Researcher: The nanobody covers a helical surface of the flagellar protein FliT, where hydrophobic side chains lie among acidic ones.

The target: MSLNRVTSSQVKDSETRAYCNELVSLIADSEDWDIEQALNIHNQLDTYMGESLKHNQSFYSESELEFLIAFLAKLSTIFDSEKQKLAIEIIKKQKSKGAVSKYKSNI

The starting binder: QLQLVESGGGLVQAGGSLRLSCTASGSTHNMGWFRQGPGKEREFVAYIRGDGGSTYYADSVKGRFTISRDNAKNTLYLQMNSLKSEDTAVYYCAASTRPFSFALAVWGKGTRVTVSS

Predicted complex (target, then binder):
């Protein structure tokens, strides 16, 4: 999954773009990114979009909303993949502890 | 503990039609359909807002697919017409669980659609 920088031709509102691009920088520019930090920024983006539309139903154009919906769905897939990766690492670490413990008790 | 269950997938000839359903176990807000074709990334298909029912479509399906919902039945629909082999995918239903949230937090297990040419 790749996440590309968001341009002003895709999303005109600079604050919306800044949230999106903060996520892009965190996830795409780092091999070892912090999922909790990314989830926090994602929730701020989602909240900002919701409040903006609540106050102004025309805050985003139809094409901008289509883009943002796709962007948010892609983030959800990335987060699920990262959560699954982290869960697998925890299981491997627990199995390694079990193997070491068995070795120690056989001594 | 909201659950989404898709149905209506199957084998269909190119040019044919198929209607997908997604039943939610409770209240939902914004909802959408997504799909993942063989060897492809999951992609957006259609989205419907809970507040007023505005709809949005991927360019590849505009004019062929129609998203709709029946709030009394907690059911989301996707009417797929003029099907092409490129529409072959597992189709997923997704929903937001908070008012005004665009993030889709709950996903179904999917229903397979195969379009034979």
């Amino acid at each position: 999954m790749s996440l590309n920088r968001v341009t002003s031709s895709q999303v005109k509102d600079s604050e919306t773009r800044a949230y999106c691009n903060e996520l892009v920088s965190l996830i795409a520019d780092s091999e070892d990114w912090d999922i909790e930090q990314a989830l926090n920024i994602h929730n701020q983006l989602d909240t900002y979009m919701g409040e903006s539309l609540k106050h102004n139903q025309s805050f985003y154009s139809e094409s901008e909303l289509e883009f943002l919906i796709a962007f948010l769905a892609k983030l959800s897939t990335i987060f699920d993949s990262e959560k699954q990766k982290l869960a697998i690492e925890i299981i491997k670490k627990q199995k390694s502890k079990g193997a070491v413990s068995k070795y120690k008790s056989n001594i | 503990q909201l659950q989404l269950v898709e149905s209506g997938g199957g084998l269909v000839q190119a040019g044919g039609s198929l209607r997908l359903s997604c039943t939610a176990s409770g209240s939902t807000h914004n909802m959408g359909w997504f799909r993942q074709g063989p060897g492809k990334e999951r992609e957006f298909v259609a989205y419907i807002r809970g507040d007023g029912g505005s709809t949005y479509y991927a360019d590849s399906v505009k004019g062929r697919f129609t998203i709709s919902r029946d709030n009394a039945k907690n059911t989301l629909y996707l009417q797929m017409n003029s099907l092409k082999s490129e529409d072959t995918a597992v189709y997923y239903c997704a929903a937001s669980t908070r008012p005004f949230s665009f993030a889709l937090a709950v996903w179904g297990k999917g229903t397979r659609v195969t379009v034979s040419s």

Modeller: All structures and outcomes here are predictions, with no experiment behind them. Numbering runs sequentially along each chain, without an antibody scheme. Changes are always in the binder, and each design builds on the best so far, the parent sequence.

Researcher: R98 forms a salt bridge with target D46, and F100 rests against target K54. Would R98G+F100L be a stronger or weaker candidate?

Modeller: Neither; it is predicted to be equivalent, so the parent sequence stays. L100 still meets K54, while glycine loses the bridge. The contacts don't explain the tie.

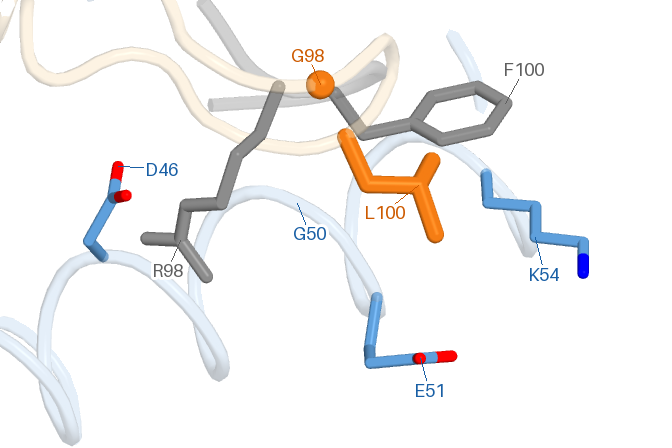
R98G+F100L near target D46, G50, E51 and K54, with old side chains gray, new ones orange and target residues blue. Here and below, any dashes link polar atoms that lie close in one sampled model; a bond that most other predictions lack is treated as absent in the text.

Researcher: T55 grazes target E62, while Y56 covers target E62, L65, E66 and I69. How would you categorise T55I+Y56K?

Modeller: Affinity-reducing, by prediction. No reliable pose emerges, so there are no contacts to explain why.

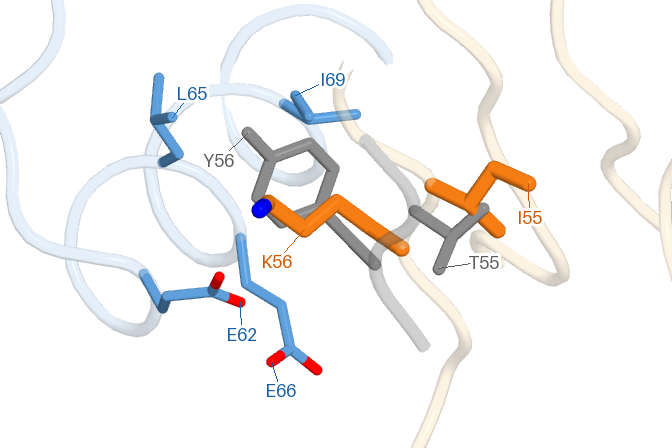
T55I+Y56K near target E62, L65, E66 and I69.

Researcher: Is Y56G+S101Y a help or a hindrance? Besides that tyrosine, it replaces a serine hydrogen-bonded to target D46.

Modeller: A predicted hindrance. Y101 meets target D46 and T47 and bonds to E51, but G56 only brushes target E66. Losing the ring may outweigh the gains.

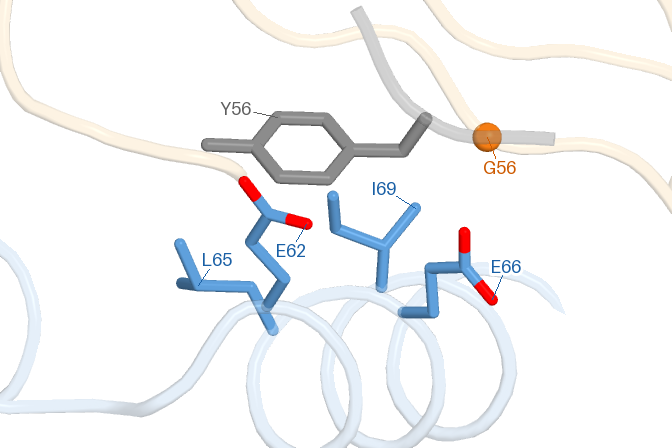
Y56G near target E62, L65, E66 and I69.

Researcher: At the same positions, would Y56N+S101G be stronger or weaker?

Modeller: About equivalent, as modelled. N56 just grazes target L65, and G101 target D46, so the ring appears dispensable in some combinations.

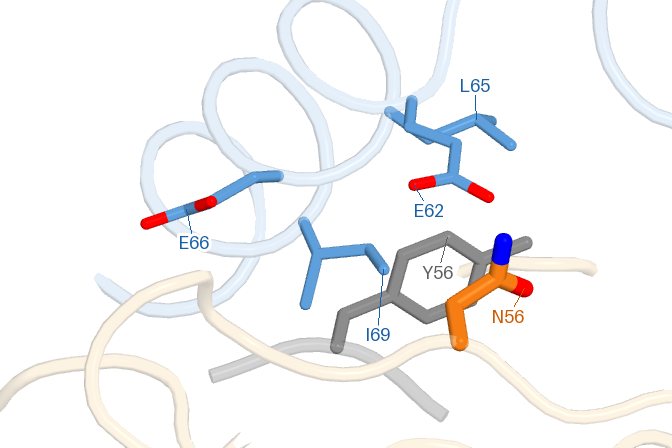
Y56N near target E62, L65, E66 and I69.

Researcher: Categorise Y56S+A103H, which replaces that ring and an alanine with a backbone hydrogen bond to target D46.

Modeller: Predicted to reduce affinity. H103 keeps the bond and adds target H42, while S56 scarcely reaches target E62. Lost packing may contribute, though the N56 design tolerates a similar loss.

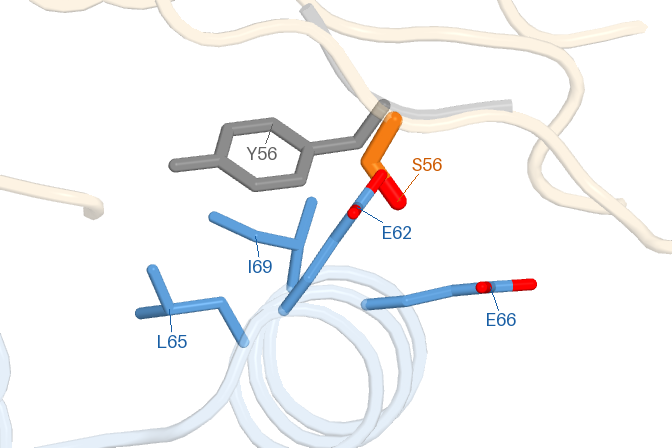
Y56S near target E62, L65, E66 and I69.

Researcher: Your verdict on Y56R+F102R? F102 shares target L65 and I69 with Y56, covers M49 and L53, and has a backbone bond to D46.

Modeller: A large predicted hindrance, with no dependable pose. That hydrophobic patch probably suits charged side chains poorly, though neither change is isolated.

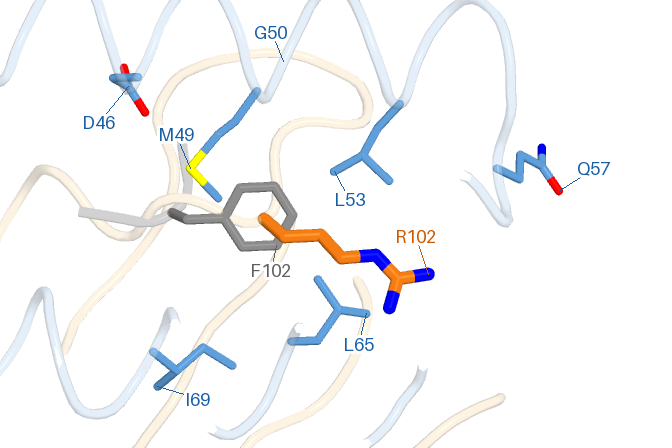
F102R near target D46, M49, L53, L65 and I69.

Researcher: G52 has no lasting contact, and F100 leans on target K54. Would G52D+F100L be stronger or weaker?

Modeller: Stronger, by prediction, and it becomes the parent sequence. D52 makes no steady contact and L100 keeps K54. Elsewhere, binder R42 gains a hydrogen bond to target T77 and a salt bridge to D80, suggesting an indirect benefit.

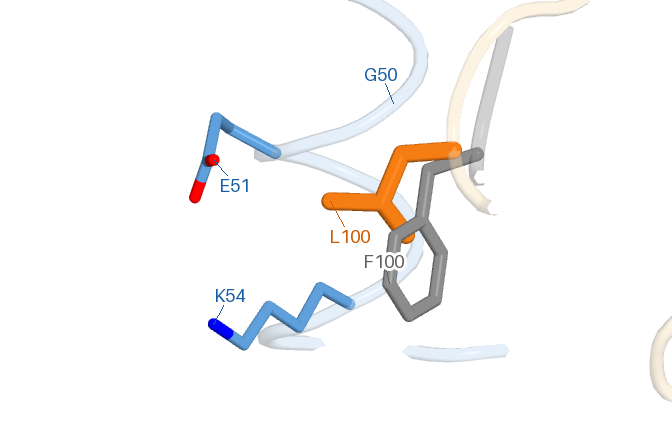
F100L near target G50, E51 and K54.

Researcher: Categorise A103V+L104G. A103 has its backbone bond to target D46, and L104 skims target S76.

Modeller: Strongly affinity-enhancing, as modelled, and both changes carry forward. The pose shifts: V103 nestles against target H42, S76 and F79, while G104 has no stable contact. Binder L100 moves onto the hydrophobic patch, and R98 gains target H42 and N43. This packing plausibly outweighs the hydrogen bonds lost at D46.

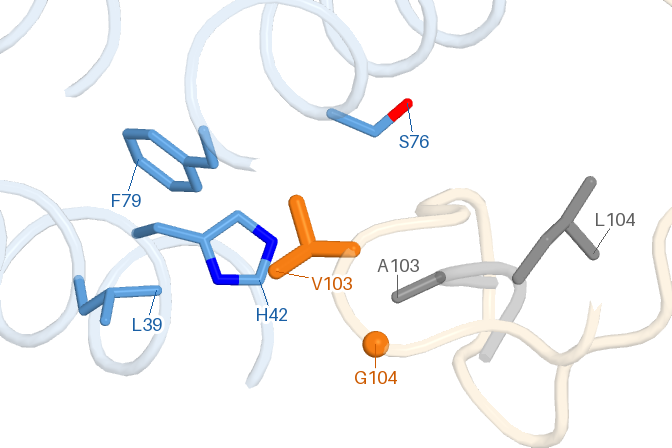
A103V+L104G near target L39, H42, S76 and F79, with the old binder laid onto the new pose.

Researcher: L100 now contacts target M49, L53, L65, L68 and I69, while S96 has no steady partner. Does S96T+L100Y help or hinder?

Modeller: It is predicted to hinder greatly. The pose shifts, Y100 lies against target G50 and K54, and binder R42 loses its bonds to target T77 and D80. T96 stays unengaged. Tyrosine may be too bulky for leucine's place.

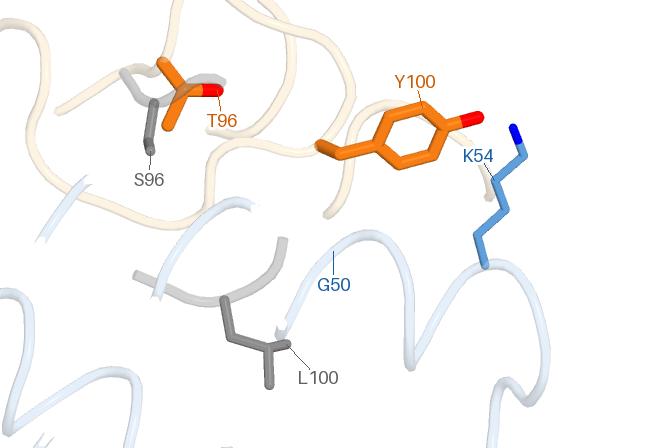
S96T+L100Y with target G50 and K54, the old binder laid onto the new pose.

Researcher: Would Y56I+R98N be stronger or weaker? Y56 still covers target E62, L65, E66 and I69, and R98 engages target H42, N43 and D46.

Modeller: Weaker, the prediction says. I56 keeps all but E62, whereas N98 merely rests on D46. Losing arginine's charge and reach is a plausible cause.

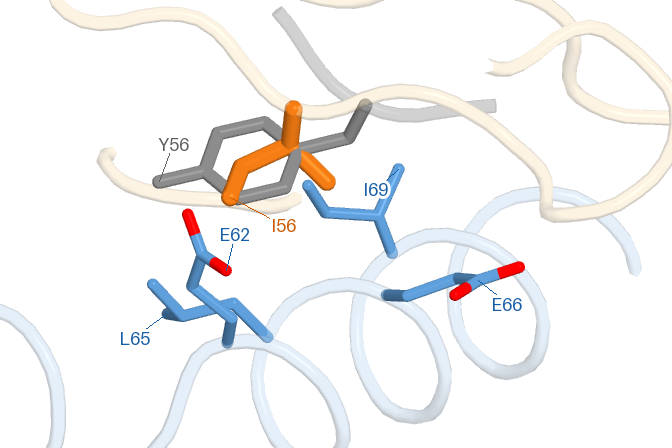
Y56I near target E62, L65, E66 and I69.

Researcher: Categorise D51S+Y56F. D51 has no steady contact, and Y56 sits as before.

Modeller: Affinity-enhancing, by prediction, giving a new parent sequence. F56 retains target L65, E66 and I69, S51 remains unengaged, and binder R42 gains a bond to the backbone of target S76. Removing negative charge may suit this acidic surface, but the credit can't be divided.

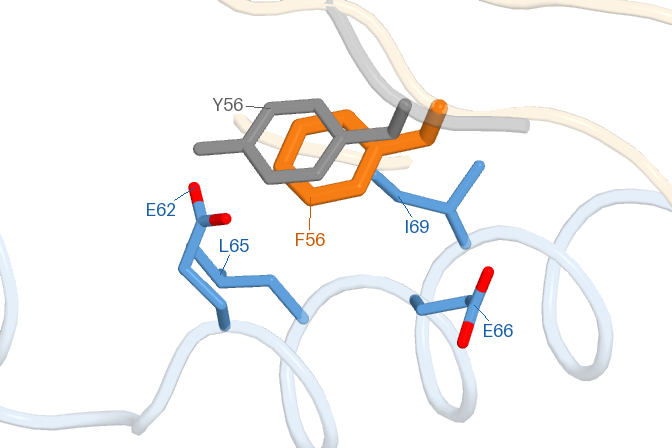
Y56F near target E62, L65, E66 and I69.

Researcher: L100 occupies the hydrophobic patch, while S101 now hydrogen-bonds to target H42 and touches L72. Your verdict on L100I+S101V?

Modeller: A severe predicted hindrance, leaving the placement uncertain. Valine lacks the hydroxyl, and both side chains branch near the backbone, possibly crowding the loop.

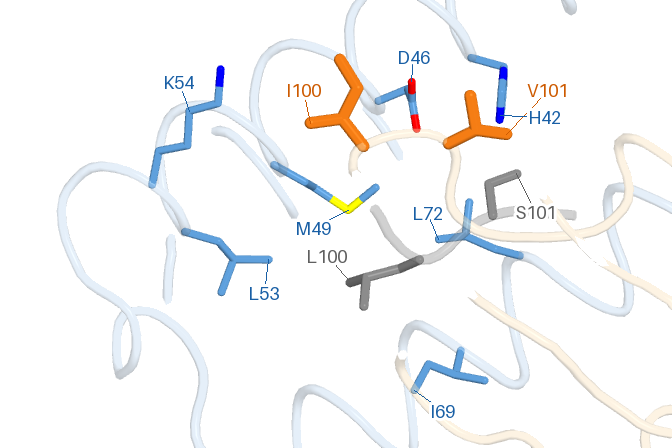
L100I+S101V laid onto the earlier design's pose, near target H42, M49, L53, I69 and L72.

Researcher: Would F56Y+S101D be stronger or weaker? F56 covers target L65, E66 and I69, and S101 bonds to target H42.

Modeller: Far weaker, as computed, with no trustworthy pose. Aspartate might be repelled by nearby target D46.

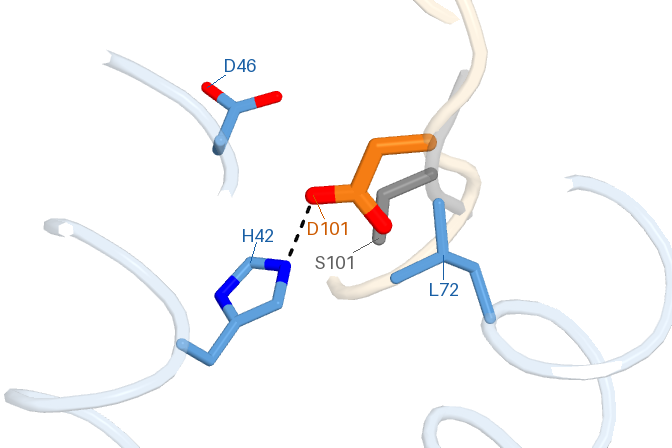
S101D near target H42, D46 and L72.

Researcher: Categorise S101H+V103T, replacing that serine and the valine against target H42, S76 and F79.

Modeller: Sharply affinity-reducing, by prediction, and the binding mode is unresolved. Histidine may not fit, and threonine would bring polarity beside F79.

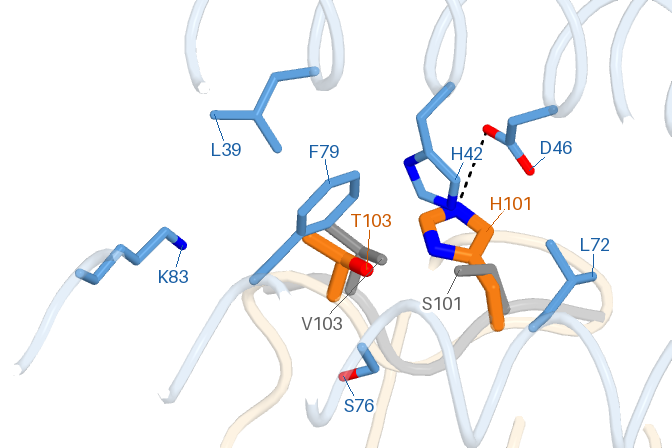
S101H+V103T near target H42, D46, L72, S76 and F79.

Researcher: Is F56Y+S101T a help or a hindrance? It alters the ring over target L65 and the serine at target H42.

Modeller: A predicted hindrance. Y56 adds target E62 and T101 keeps serine's contacts, but binder R98 loses target H42 and N43, and binder P99 loses target G50. The extra methyl may nudge the loop.

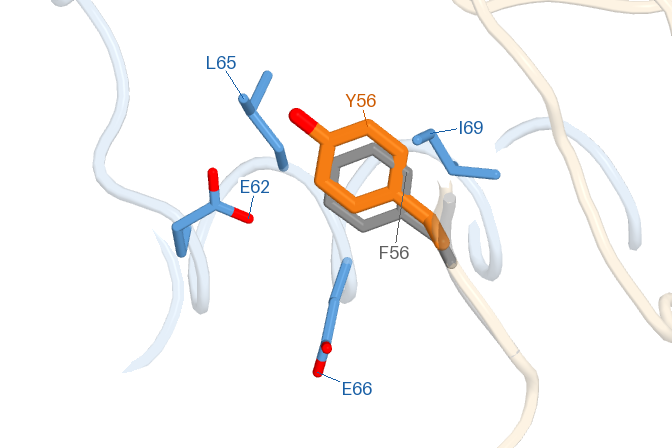
F56Y near target E62, L65, E66 and I69.

Researcher: R49 brushes target L53 and L65, while R98 holds target H42, N43 and D46. Would R49I+R98L be stronger or weaker?

Modeller: Much weaker, as modelled. I49 has no lasting contact, L98 only skims H42 and D46, and binder R42 loses its bonds to target S76. The missing salt bridge to D46 probably matters in this pose.

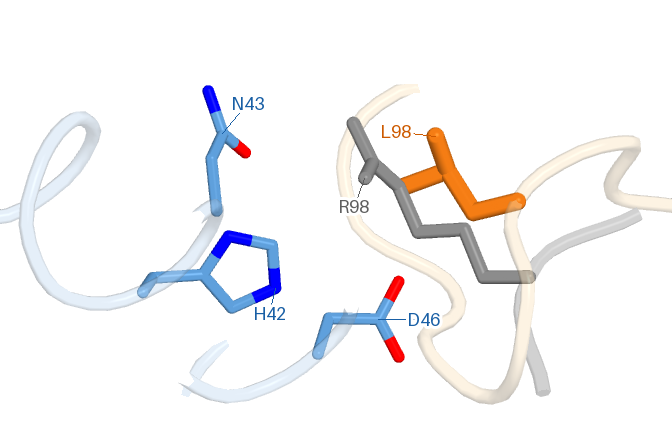
R98L near target H42, N43 and D46.

Researcher: Categorise F56Y+S96T. F56 lies on target L65, E66 and I69, and S96 is unengaged.

Modeller: Affinity-neutral, by prediction, so the parent sequence stays. Y56 adds a hydrogen bond to target E62, and T96 makes no steady contact. The tie suggests that the earlier losses involving these changes arise from their partners at 100 and 101.

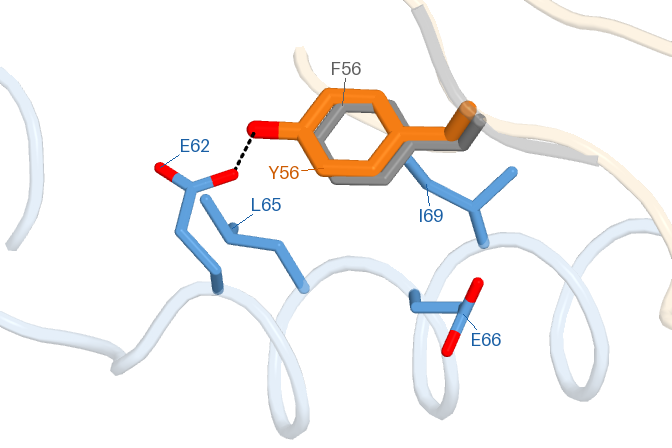
F56Y near target E62, L65, E66 and I69.

Researcher: Your verdict on S101A+F102Q? S101 meets target H42 and L72, while F102 now only grazes target S76.

Modeller: A major predicted hindrance, without a credible pose. Alanine cannot make serine's hydrogen bond, and F102 might support the loop's shape, so either could be responsible.

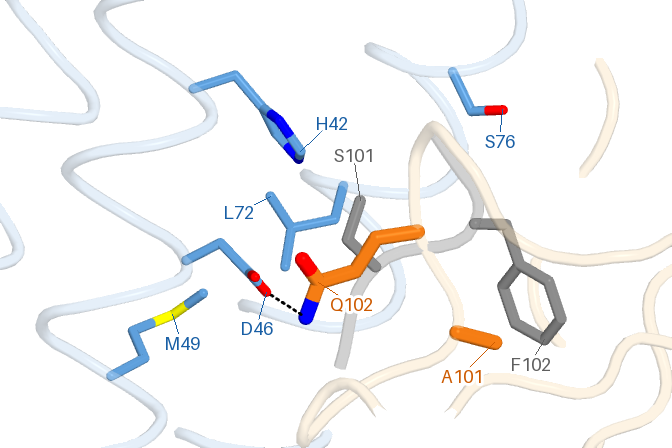
S101A+F102Q near target H42, D46, M49, L72 and S76.

Researcher: Which design is best overall?

Modeller: The one carrying D51S+G52D+Y56F+F100L+A103V+L104G. Its interface is confidently modelled, and it is predicted to bind far better than the start.

Its sequence: QLQLVESGGGLVQAGGSLRLSCTASGSTHNMGWFRQGPGKEREFVAYIRGSDGSTFYADSVKGRFTISRDNAKNTLYLQMNSLKSEDTAVYYCAASTRPLSFVGAVWGKGTRVTVSS

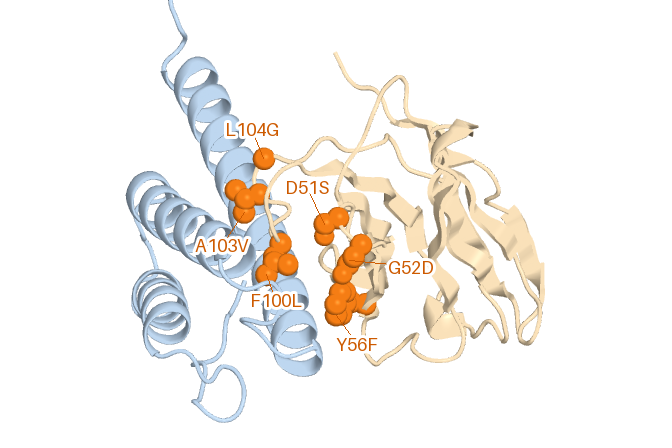
The final complex, with the target pale blue, the binder pale orange and side chains that differ from the start as orange spheres.

Researcher: What does this target want from a binder?

Modeller: The predictions favor leucine at binder position 100, against target L53, L65, L68 and I69, and valine at 103, against target H42, S76 and F79, paired with glycine at 104. At 56, either phenylalanine or tyrosine covers target L65, E66 and I69, while binder F34, F44 and Y47 extend the packing over target I69 and A73.

Around that core, they favor arginine at 98 for target N43 and D46, and a small serine at 101 for target H42. Binder R42 and K62 add salt bridges to target D80 and E66, though no design varies them.

In the final pose, they disfavor designs with tyrosine or isoleucine at 100, threonine at 103, or replacements for R98 or S101. Because the changes come in pairs, each of these preferences remains an inference.